Designing a nanobody against a DUF4224 domain-containing protein

How do you cover a greasy surface while still satisfying the polar groups scattered across it? That is the problem posed by our target, a DUF4224 domain-containing protein from Xanthomonadaceae. Its helices and loops display leucines, prolines and aromatic rings alongside acidic and amide side chains. Keep in mind that every structure and binding effect we discuss is computed, and none is measured.

The target sequence: MIGPVLQFEDLQELCQPGGHPRLATVERWAREQGVRYRYDGRGGIWTTLDALNAAIGLQAANDGTATLTADEVF

The starting nanobody: QVQLVETGGGLVQPGGSLRLSCTASGYSISDYFMNWVRQAPGKGLEWLSGIMGHTGRIYYVDSVKGRFTISRDNAKNTLYLQMNSLQPDDTAVYFCARWGLDEDGVLTAYWGQGTQVTVSS

The two are predicted to dock like this:
Amino acid sequence: MIGPVLQFEDLQELCQPGGHPRLATVERWAREQGVRYRYDGRGGIWTTLDALNAAIGLQAANDGTATLTADEVF
Amino acid sequence: QVQLVETGGGLVQPGGSLRLSCTASGYSISDYFMNWVRQAPGKGLEWLSGIMGHTGRIYYVDSVKGRFTISRDNAKNTLYLQMNSLQPDDTAVYFCARWGLDEDGVLTAYWGQGTQVTVSS
């Protein structure tokens, strides 16, 4: 089951708050940040909230996967 | 200086409700992905809900859908989490967080200090 999906507009905002950067810019940003993504077939990309959280180092704590460590945020 | 301060935690009976607040300073919450995350005793961090800055799109983890409601007041620069039908498993420290780019262009989170929520008879 796929969790919440972040659409291209959401990724544009994360990449450049208040802006609408082009696909190439958003895609480069996603790769640099470690955010996994797929093409949406409409000139953009999409990702999942799980993929975004994994890039920040936050993962589902209740299923035993790696979680954000204290040296990164606390 | 970016700063987030959570309030509204406390002790509540099962089935009860609490409303958490997070007041931000040093930036406008309307420009960023603002999130609630909790940490139960002895557990890792669990993302719960978020609201996207400009679009206002709202996201929830399945376990809290229908019980928790995220909202914000951009004029007060404050993020809220209304928590209903609370159960002992909801006991945790609740943090608000800003997801987004830091000054160096790195995707990161800024965190508040957290507020304790305890659900117990």

Numbering runs sequentially along each chain, without an antibody scheme. At the outset, the binder's CDR2 loop faces the target's acidic Glu9, Asp10 and Glu13. Phe33 in CDR1 lies against target Leu14, Leu49 and Leu52, while CDR3 meets target Trp29, Gln33, Leu52 and Ile56. The framework joins in too, reaching target Leu58, Leu68 and Phe74.

Each step makes a substitution in the binder and compares the result with the reference, meaning the best design so far. We begin with the starting nanobody in that role.

Step 1. H54Y, in CDR2, leaves predicted affinity about the same. The histidine rests against target Glu13, Pro17 and Gly18, hydrogen bonding to the Gly18 backbone and, through its own backbone, to Glu13. The tyrosine variant cannot be placed reliably, so we cannot say which contacts survive. The reference stays.

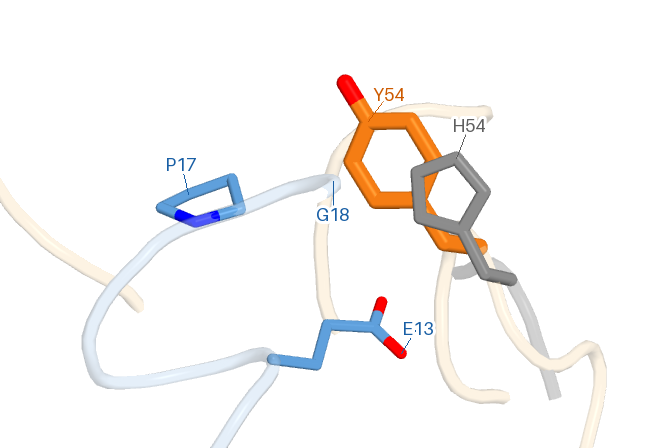
H54Y near target Glu13, Pro17 and Gly18, with the old side chain in gray, the new one in orange and target residues in blue. Each close-up shows one of several predicted models, with close polar atoms joined by dashes; some don't hold up in repeat predictions, and the text doesn't count them.

Step 2. L101P, in CDR3, is predicted to improve binding. Leucine lies against target Trp29, whereas proline meets target Pro17. Nearby, the backbone of binder Gly105 switches its hydrogen bond from target Gln33 to Trp29. Because proline restricts backbone motion, it may hold the loop in a shape that suits this surface. This design becomes the reference, and Pro101 is carried forward.

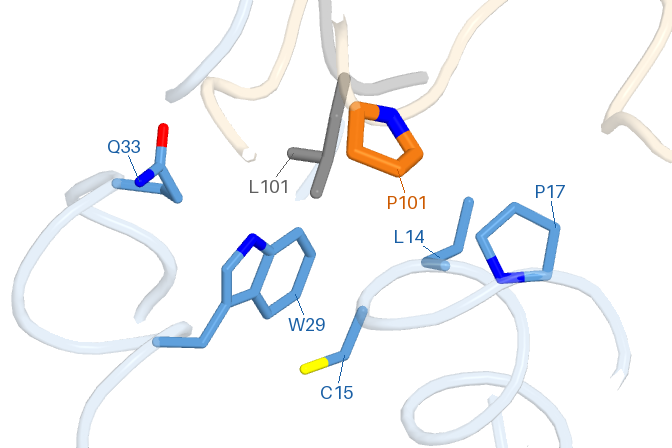
L101P with target Leu14, Cys15, Pro17, Trp29 and Gln33.

Step 3. H54Y, now alongside Pro101, comes out level in the prediction. This time we can see the contacts: tyrosine covers the same target residues as histidine and keeps the backbone bond to Glu13, but loses the bond to Gly18. Binder Thr55 gains a hydrogen bond to target Asp10, and binder Tyr59 to the backbone of target Val5. Gains and losses may cancel, and His54 remains.

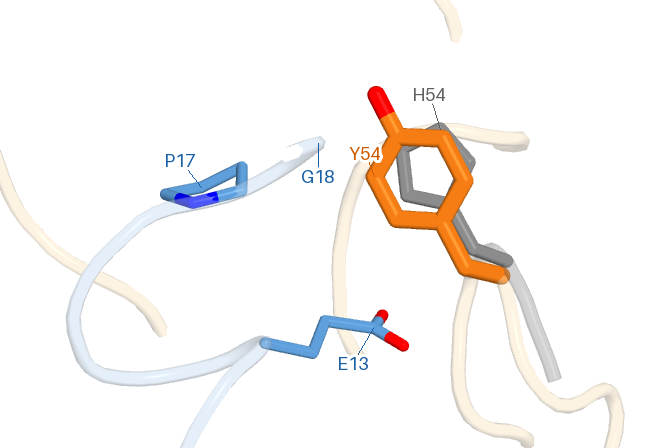
H54Y beside target Glu13, Pro17 and Gly18.

Step 4. G53K, next door in CDR2, is computed to be unfavorable. Glycine hydrogen bonds through its backbone to target Glu13. A lysine might seem a natural partner for that acid, but the model gives it no dependable placement, so contacts cannot explain the setback. We keep the glycine.

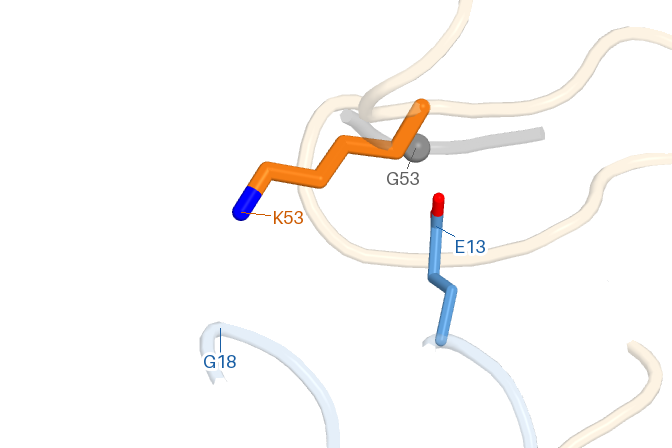
G53K with target Glu13 and Gly18.

Step 5. With G53Y, predicted affinity decreases. Again the structure is too uncertain to tell us what happens to the backbone bond with target Glu13. Since both a charged chain and an aromatic ring fall behind, we may suspect that the loop needs glycine's small size or flexibility. The reference is unchanged.

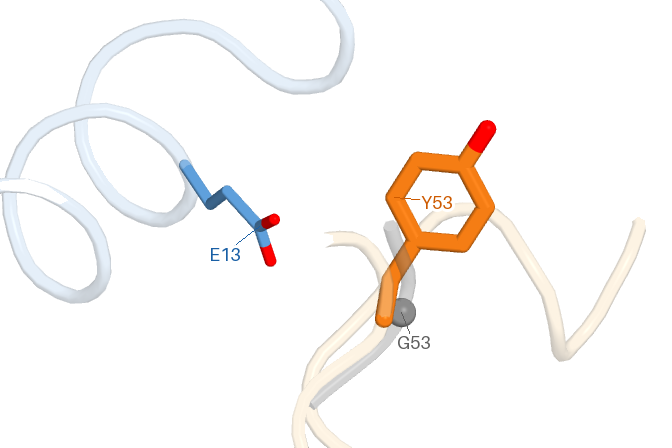
G53Y next to target Glu13.

Step 6. H54V makes little difference to predicted affinity. Valine retains the packing and backbone bond with target Glu13 but gives up Pro17 and Gly18. As in step 3, binder Thr55 and Tyr59 pick up hydrogen bonds to target Asp10 and Val5, respectively. The histidine ring therefore looks dispensable, although valine is not adopted.

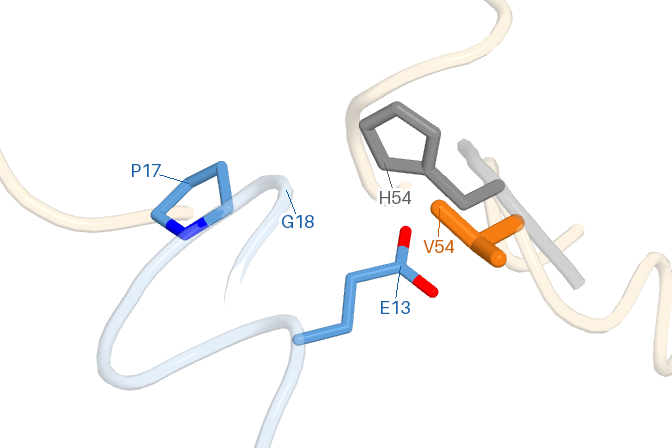
H54V shown with target Glu13, Pro17 and Gly18.

Step 7. Y59L, also in CDR2, is computed to be roughly neutral. Tyrosine lies against target Pro4 and Leu6 and hydrogen bonds to Asp10, while leucine only grazes Val5 and Leu6. Binder Gly53 and Thr55 lose their backbone bonds to target Glu13, binder Phe33 leaves target Leu49, and binder Trp111 gains target Val73. The contacts do not explain why these losses cost so little. Tyr59 stays.

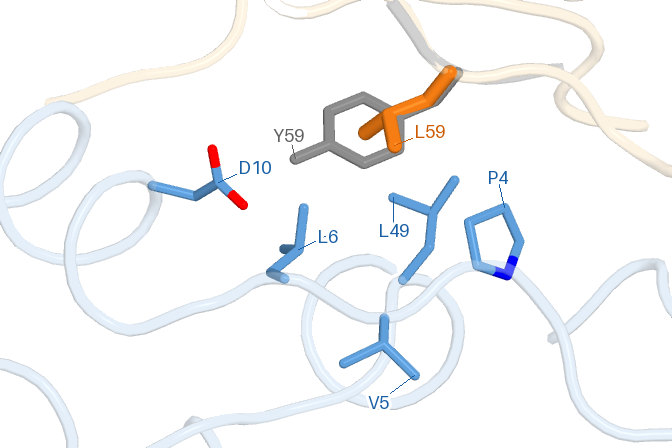
Y59L among target Pro4, Val5, Leu6, Asp10 and Leu49.

Step 8. For V106H, in CDR3, predicted affinity is essentially unchanged. Valine and histidine alike merely brush target Gln33. With so little of either side chain engaged, the added polarity presumably has nothing to act on, and the reference stands.

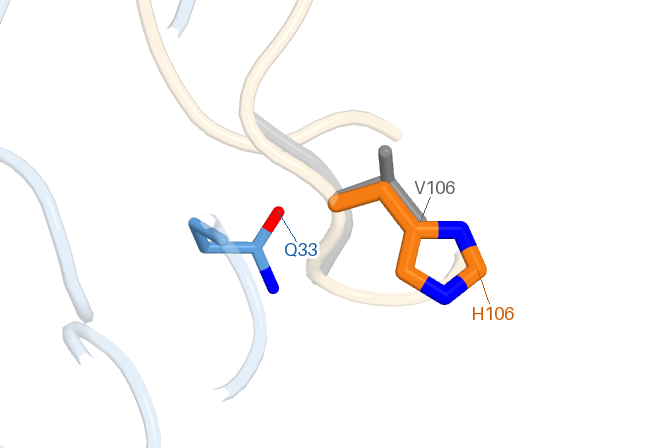
V106H beside target Gln33.

Step 9. A109V, further along CDR3, comes out even with the reference in the prediction. Alanine hardly reaches target Ile56, and the larger valine does settle against it. That is a sensible hydrophobic pairing, but an added contact need not bring a computed gain. We retain alanine.

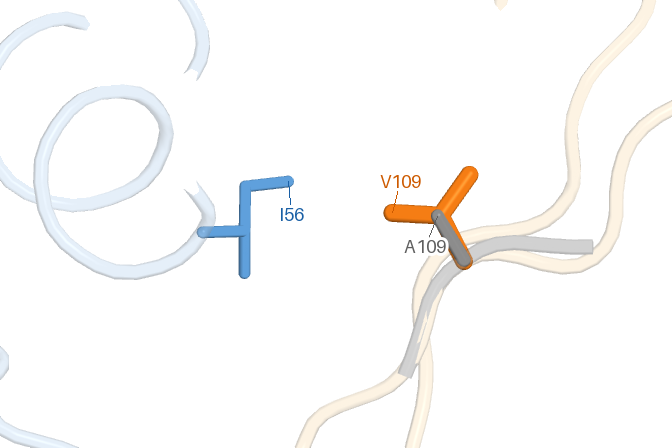
A109V next to target Ile56.

Step 10. W99Y, in CDR3, is predicted to improve binding by a large margin. Tryptophan sits against target Leu52, Ile56 and Leu58. Tyrosine keeps Leu52 and Ile56, lets go of Leu58, and both contacts and hydrogen bonds to Asn53. Elsewhere, binder Met52 loses touch with target Leu14. The likely advantage is that tyrosine suits the mixed character of this helix, offering a ring to its hydrophobic side chains and a hydroxyl to its amide. The new reference carries Tyr99 and Pro101.

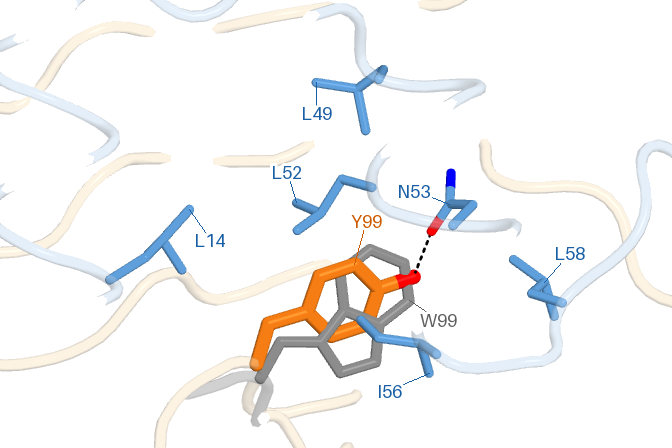
W99Y with surrounding target residues, including Leu52, Asn53, Ile56 and Leu58.

Step 11. V106P sharply lowers predicted affinity and is discarded. Proline, like valine, only skims target Gln33, but neighboring binder Gly105 loses its backbone hydrogen bond to target Trp29. Since histidine is tolerated here, the trouble probably comes from proline's constraint on the backbone. The same constraint that seems to help at position 101 may distort the loop at 106.

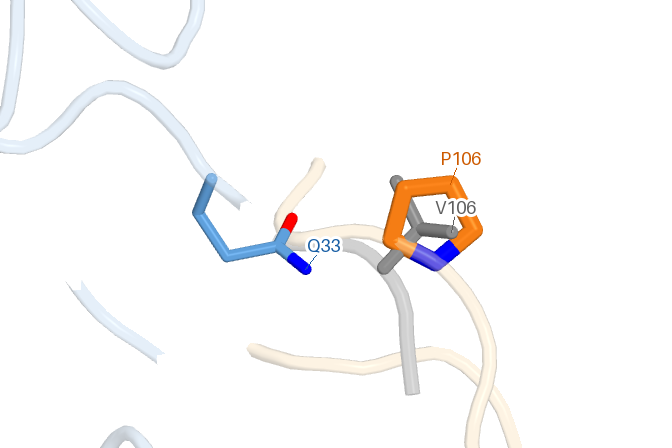
V106P near target Gln33.

Step 12. G53S comes out behind in the prediction. Serine makes a hydrogen bond to target Glu13 in place of glycine's backbone bond, while binder His54 loses both its packing and its hydrogen bond with target Gly18. Even a small side chain appears to disturb this part of CDR2, so Gly53 remains.

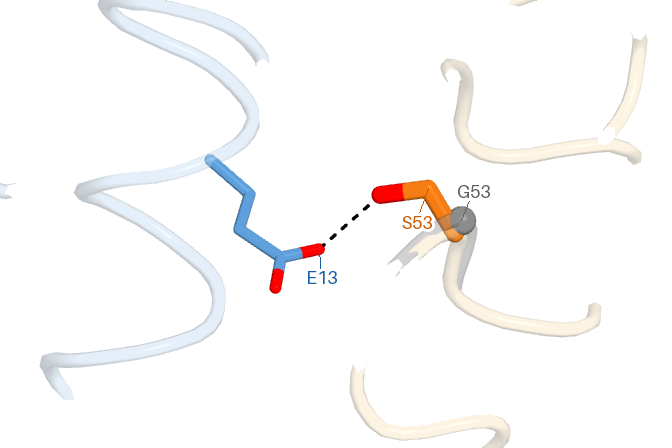
G53S beside target Glu13.

Step 13. Y32A, in CDR1, is predicted to impair binding. The tyrosine rests on target Pro17, whereas alanine makes no consistent contact with the target. Aromatic rings pair well with proline rings, and losing that pairing is the simplest explanation. We keep Tyr32.

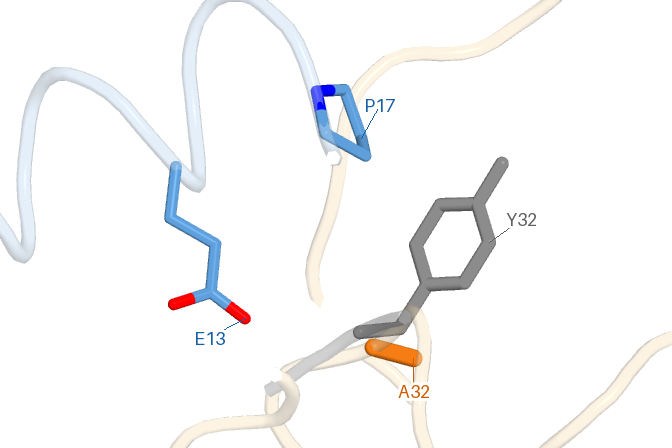
Y32A with target Glu13 and Pro17.

Step 14. G100W, in CDR3, is computed to be strongly unfavorable. Glycine scarcely meets target Leu14, and tryptophan instead lies against Pro17. Binder Phe33, Met52 and Tyr59 gain contacts with target Leu6, Leu14 and Leu49, respectively. However, binder Gly53 loses its bond to target Glu13, and binder His54 parts from target Gly18. The bulky ring seems to shift how the nanobody sits, and it is not carried forward.

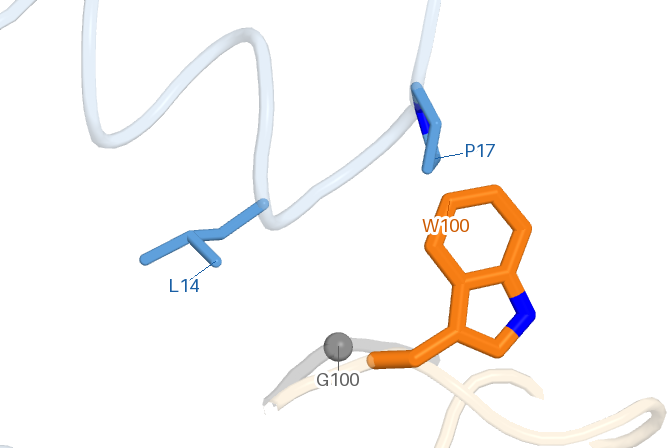
G100W near target Leu14 and Pro17.

Step 15. With G53V, predicted affinity is far lower. The backbone bond to target Glu13 gives way to a glancing contact, and binder His54 again separates from target Gly18. Valine branches close to the backbone and may be especially ill suited to a conformation that glycine adopts easily. The reference holds.

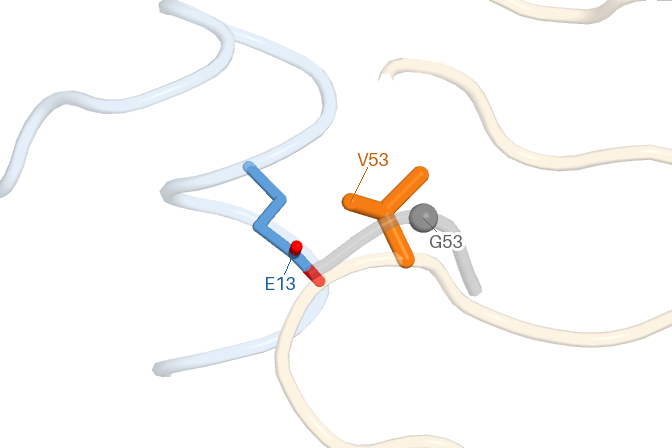
G53V shown with target Glu13.

Step 16. V106E has no appreciable effect on predicted binding. Glutamate, like valine, sits at the fringe of target Gln33. This position accepts hydrophobic, polar and charged side chains, which supports our backbone explanation for proline. Val106 stays.

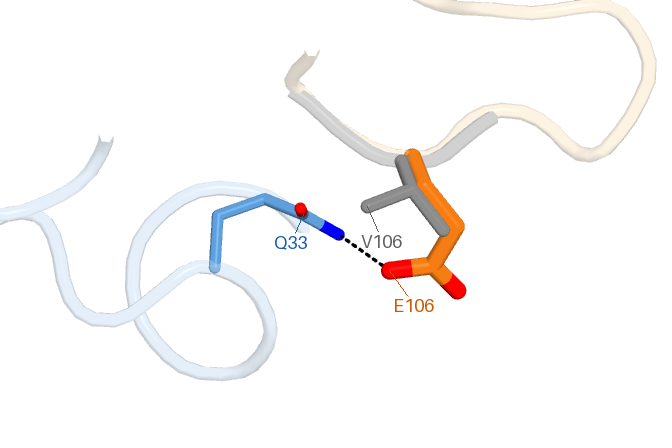
V106E next to target Gln33.

Step 17. L107R, in CDR3, comes out far behind in the prediction. Leucine nestles among target Trp29, Gln33, Leu52 and Ile56, with a backbone hydrogen bond to Gln33. Arginine only grazes Gln33 and Ala55, and binder Gly105 loses its bond to target Trp29. New contacts from framework Leu45 and Phe95 to target Thr69 and Ala70 do not make up for this. A long, charged side chain probably cannot settle into this largely hydrophobic patch, so leucine is retained.

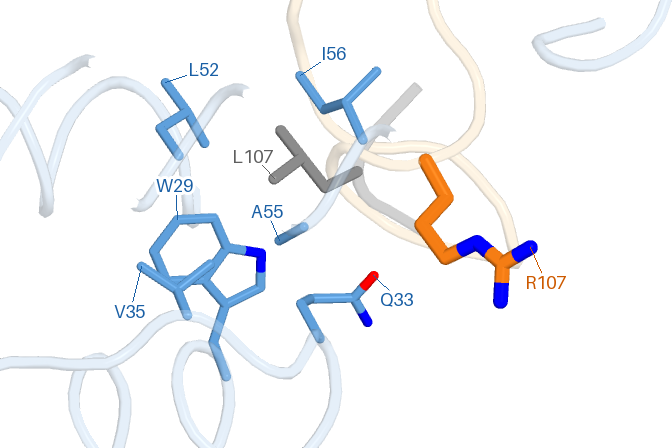
L107R among target Trp29, Gln33, Val35, Leu52, Ala55 and Ile56.

Step 18. Y59K leaves predicted affinity about where it is. Lysine gives up target Pro4, keeps Leu6, hydrogen bonds to the Val5 backbone, and replaces tyrosine's hydrogen bond to Asp10 with a salt bridge. The cost of stripping water from the charges may offset their attraction. With leucine also neutral, this position looks permissive, and the reference keeps tyrosine.

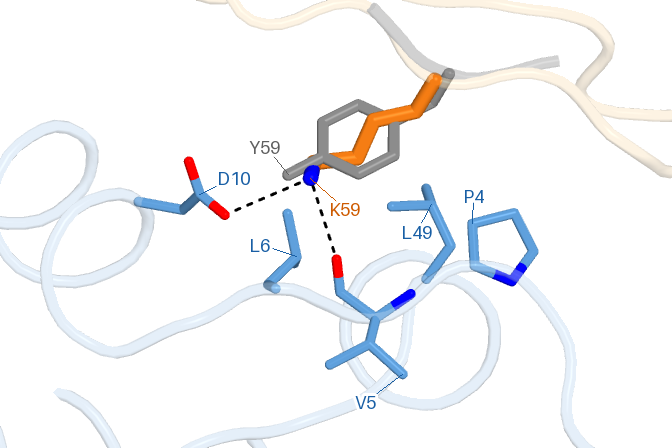
Y59K with target Pro4, Val5, Leu6, Asp10 and Leu49.

Step 19. G53K, now in the presence of Tyr99, is predicted to impair binding severely and is set aside. Lysine keeps the backbone bond to target Glu13 and lies against that residue, but forms no salt bridge. Binder His54 loses its bond to target Gly18. That bond also disappears in neutral substitutions at position 54, so its loss alone is a weak explanation. Strain or crowding from replacing glycine would better fit everything tried here.

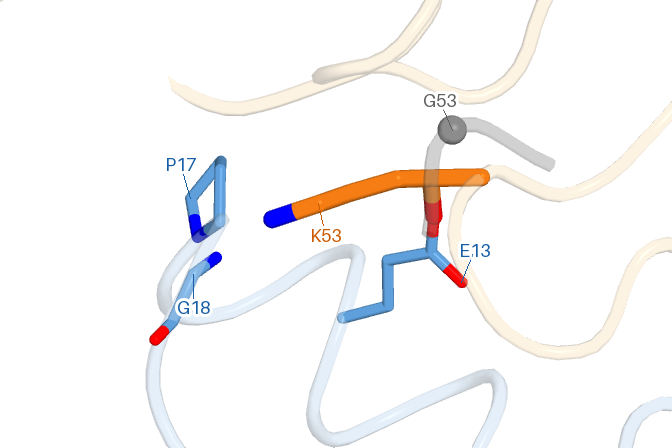
G53K near target Glu13, Pro17 and Gly18.

The best design overall combines L101P and W99Y. Its predicted affinity is far higher than that of the starting nanobody, and its interface is modelled with moderate confidence.

The final sequence: QVQLVETGGGLVQPGGSLRLSCTASGYSISDYFMNWVRQAPGKGLEWLSGIMGHTGRIYYVDSVKGRFTISRDNAKNTLYLQMNSLQPDDTAVYFCARYGPDEDGVLTAYWGQGTQVTVSS

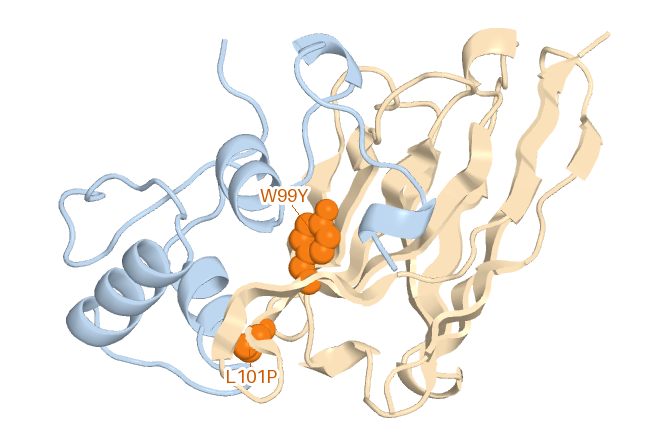
The whole final complex, with the target in pale blue, the binder in pale orange and the side chains from W99Y and L101P as orange spheres.

So what does this target want from a binder? The predictions favor hydrophobic cover for its helices, with polar groups placed where they find partners. In the binder, that means leucine at 107 against target Trp29, Leu52 and Ile56, and tyrosine at 99, which adds a hydrogen bond to target Asn53. Around target Pro17, they favor proline at binder position 101 and an aromatic ring at 32. Binder Phe33, the hydrophobic framework residues and the salt bridge from binder Arg57 to target Asp10 also belong to the modelled interface, though no substitution tests them.

Loop shape appears to matter as well. The predictions favor glycine at binder position 53 over every alternative tried, and a CDR3 that keeps the Gly105 backbone bonded to target Trp29. They argue against a bulky ring at binder position 100, proline at 106 and arginine at 107. Binder positions 54, 59 and 109, and 106 apart from proline, offer room for variation, but neither the extra packing nor the added charge tried there brings a predicted gain.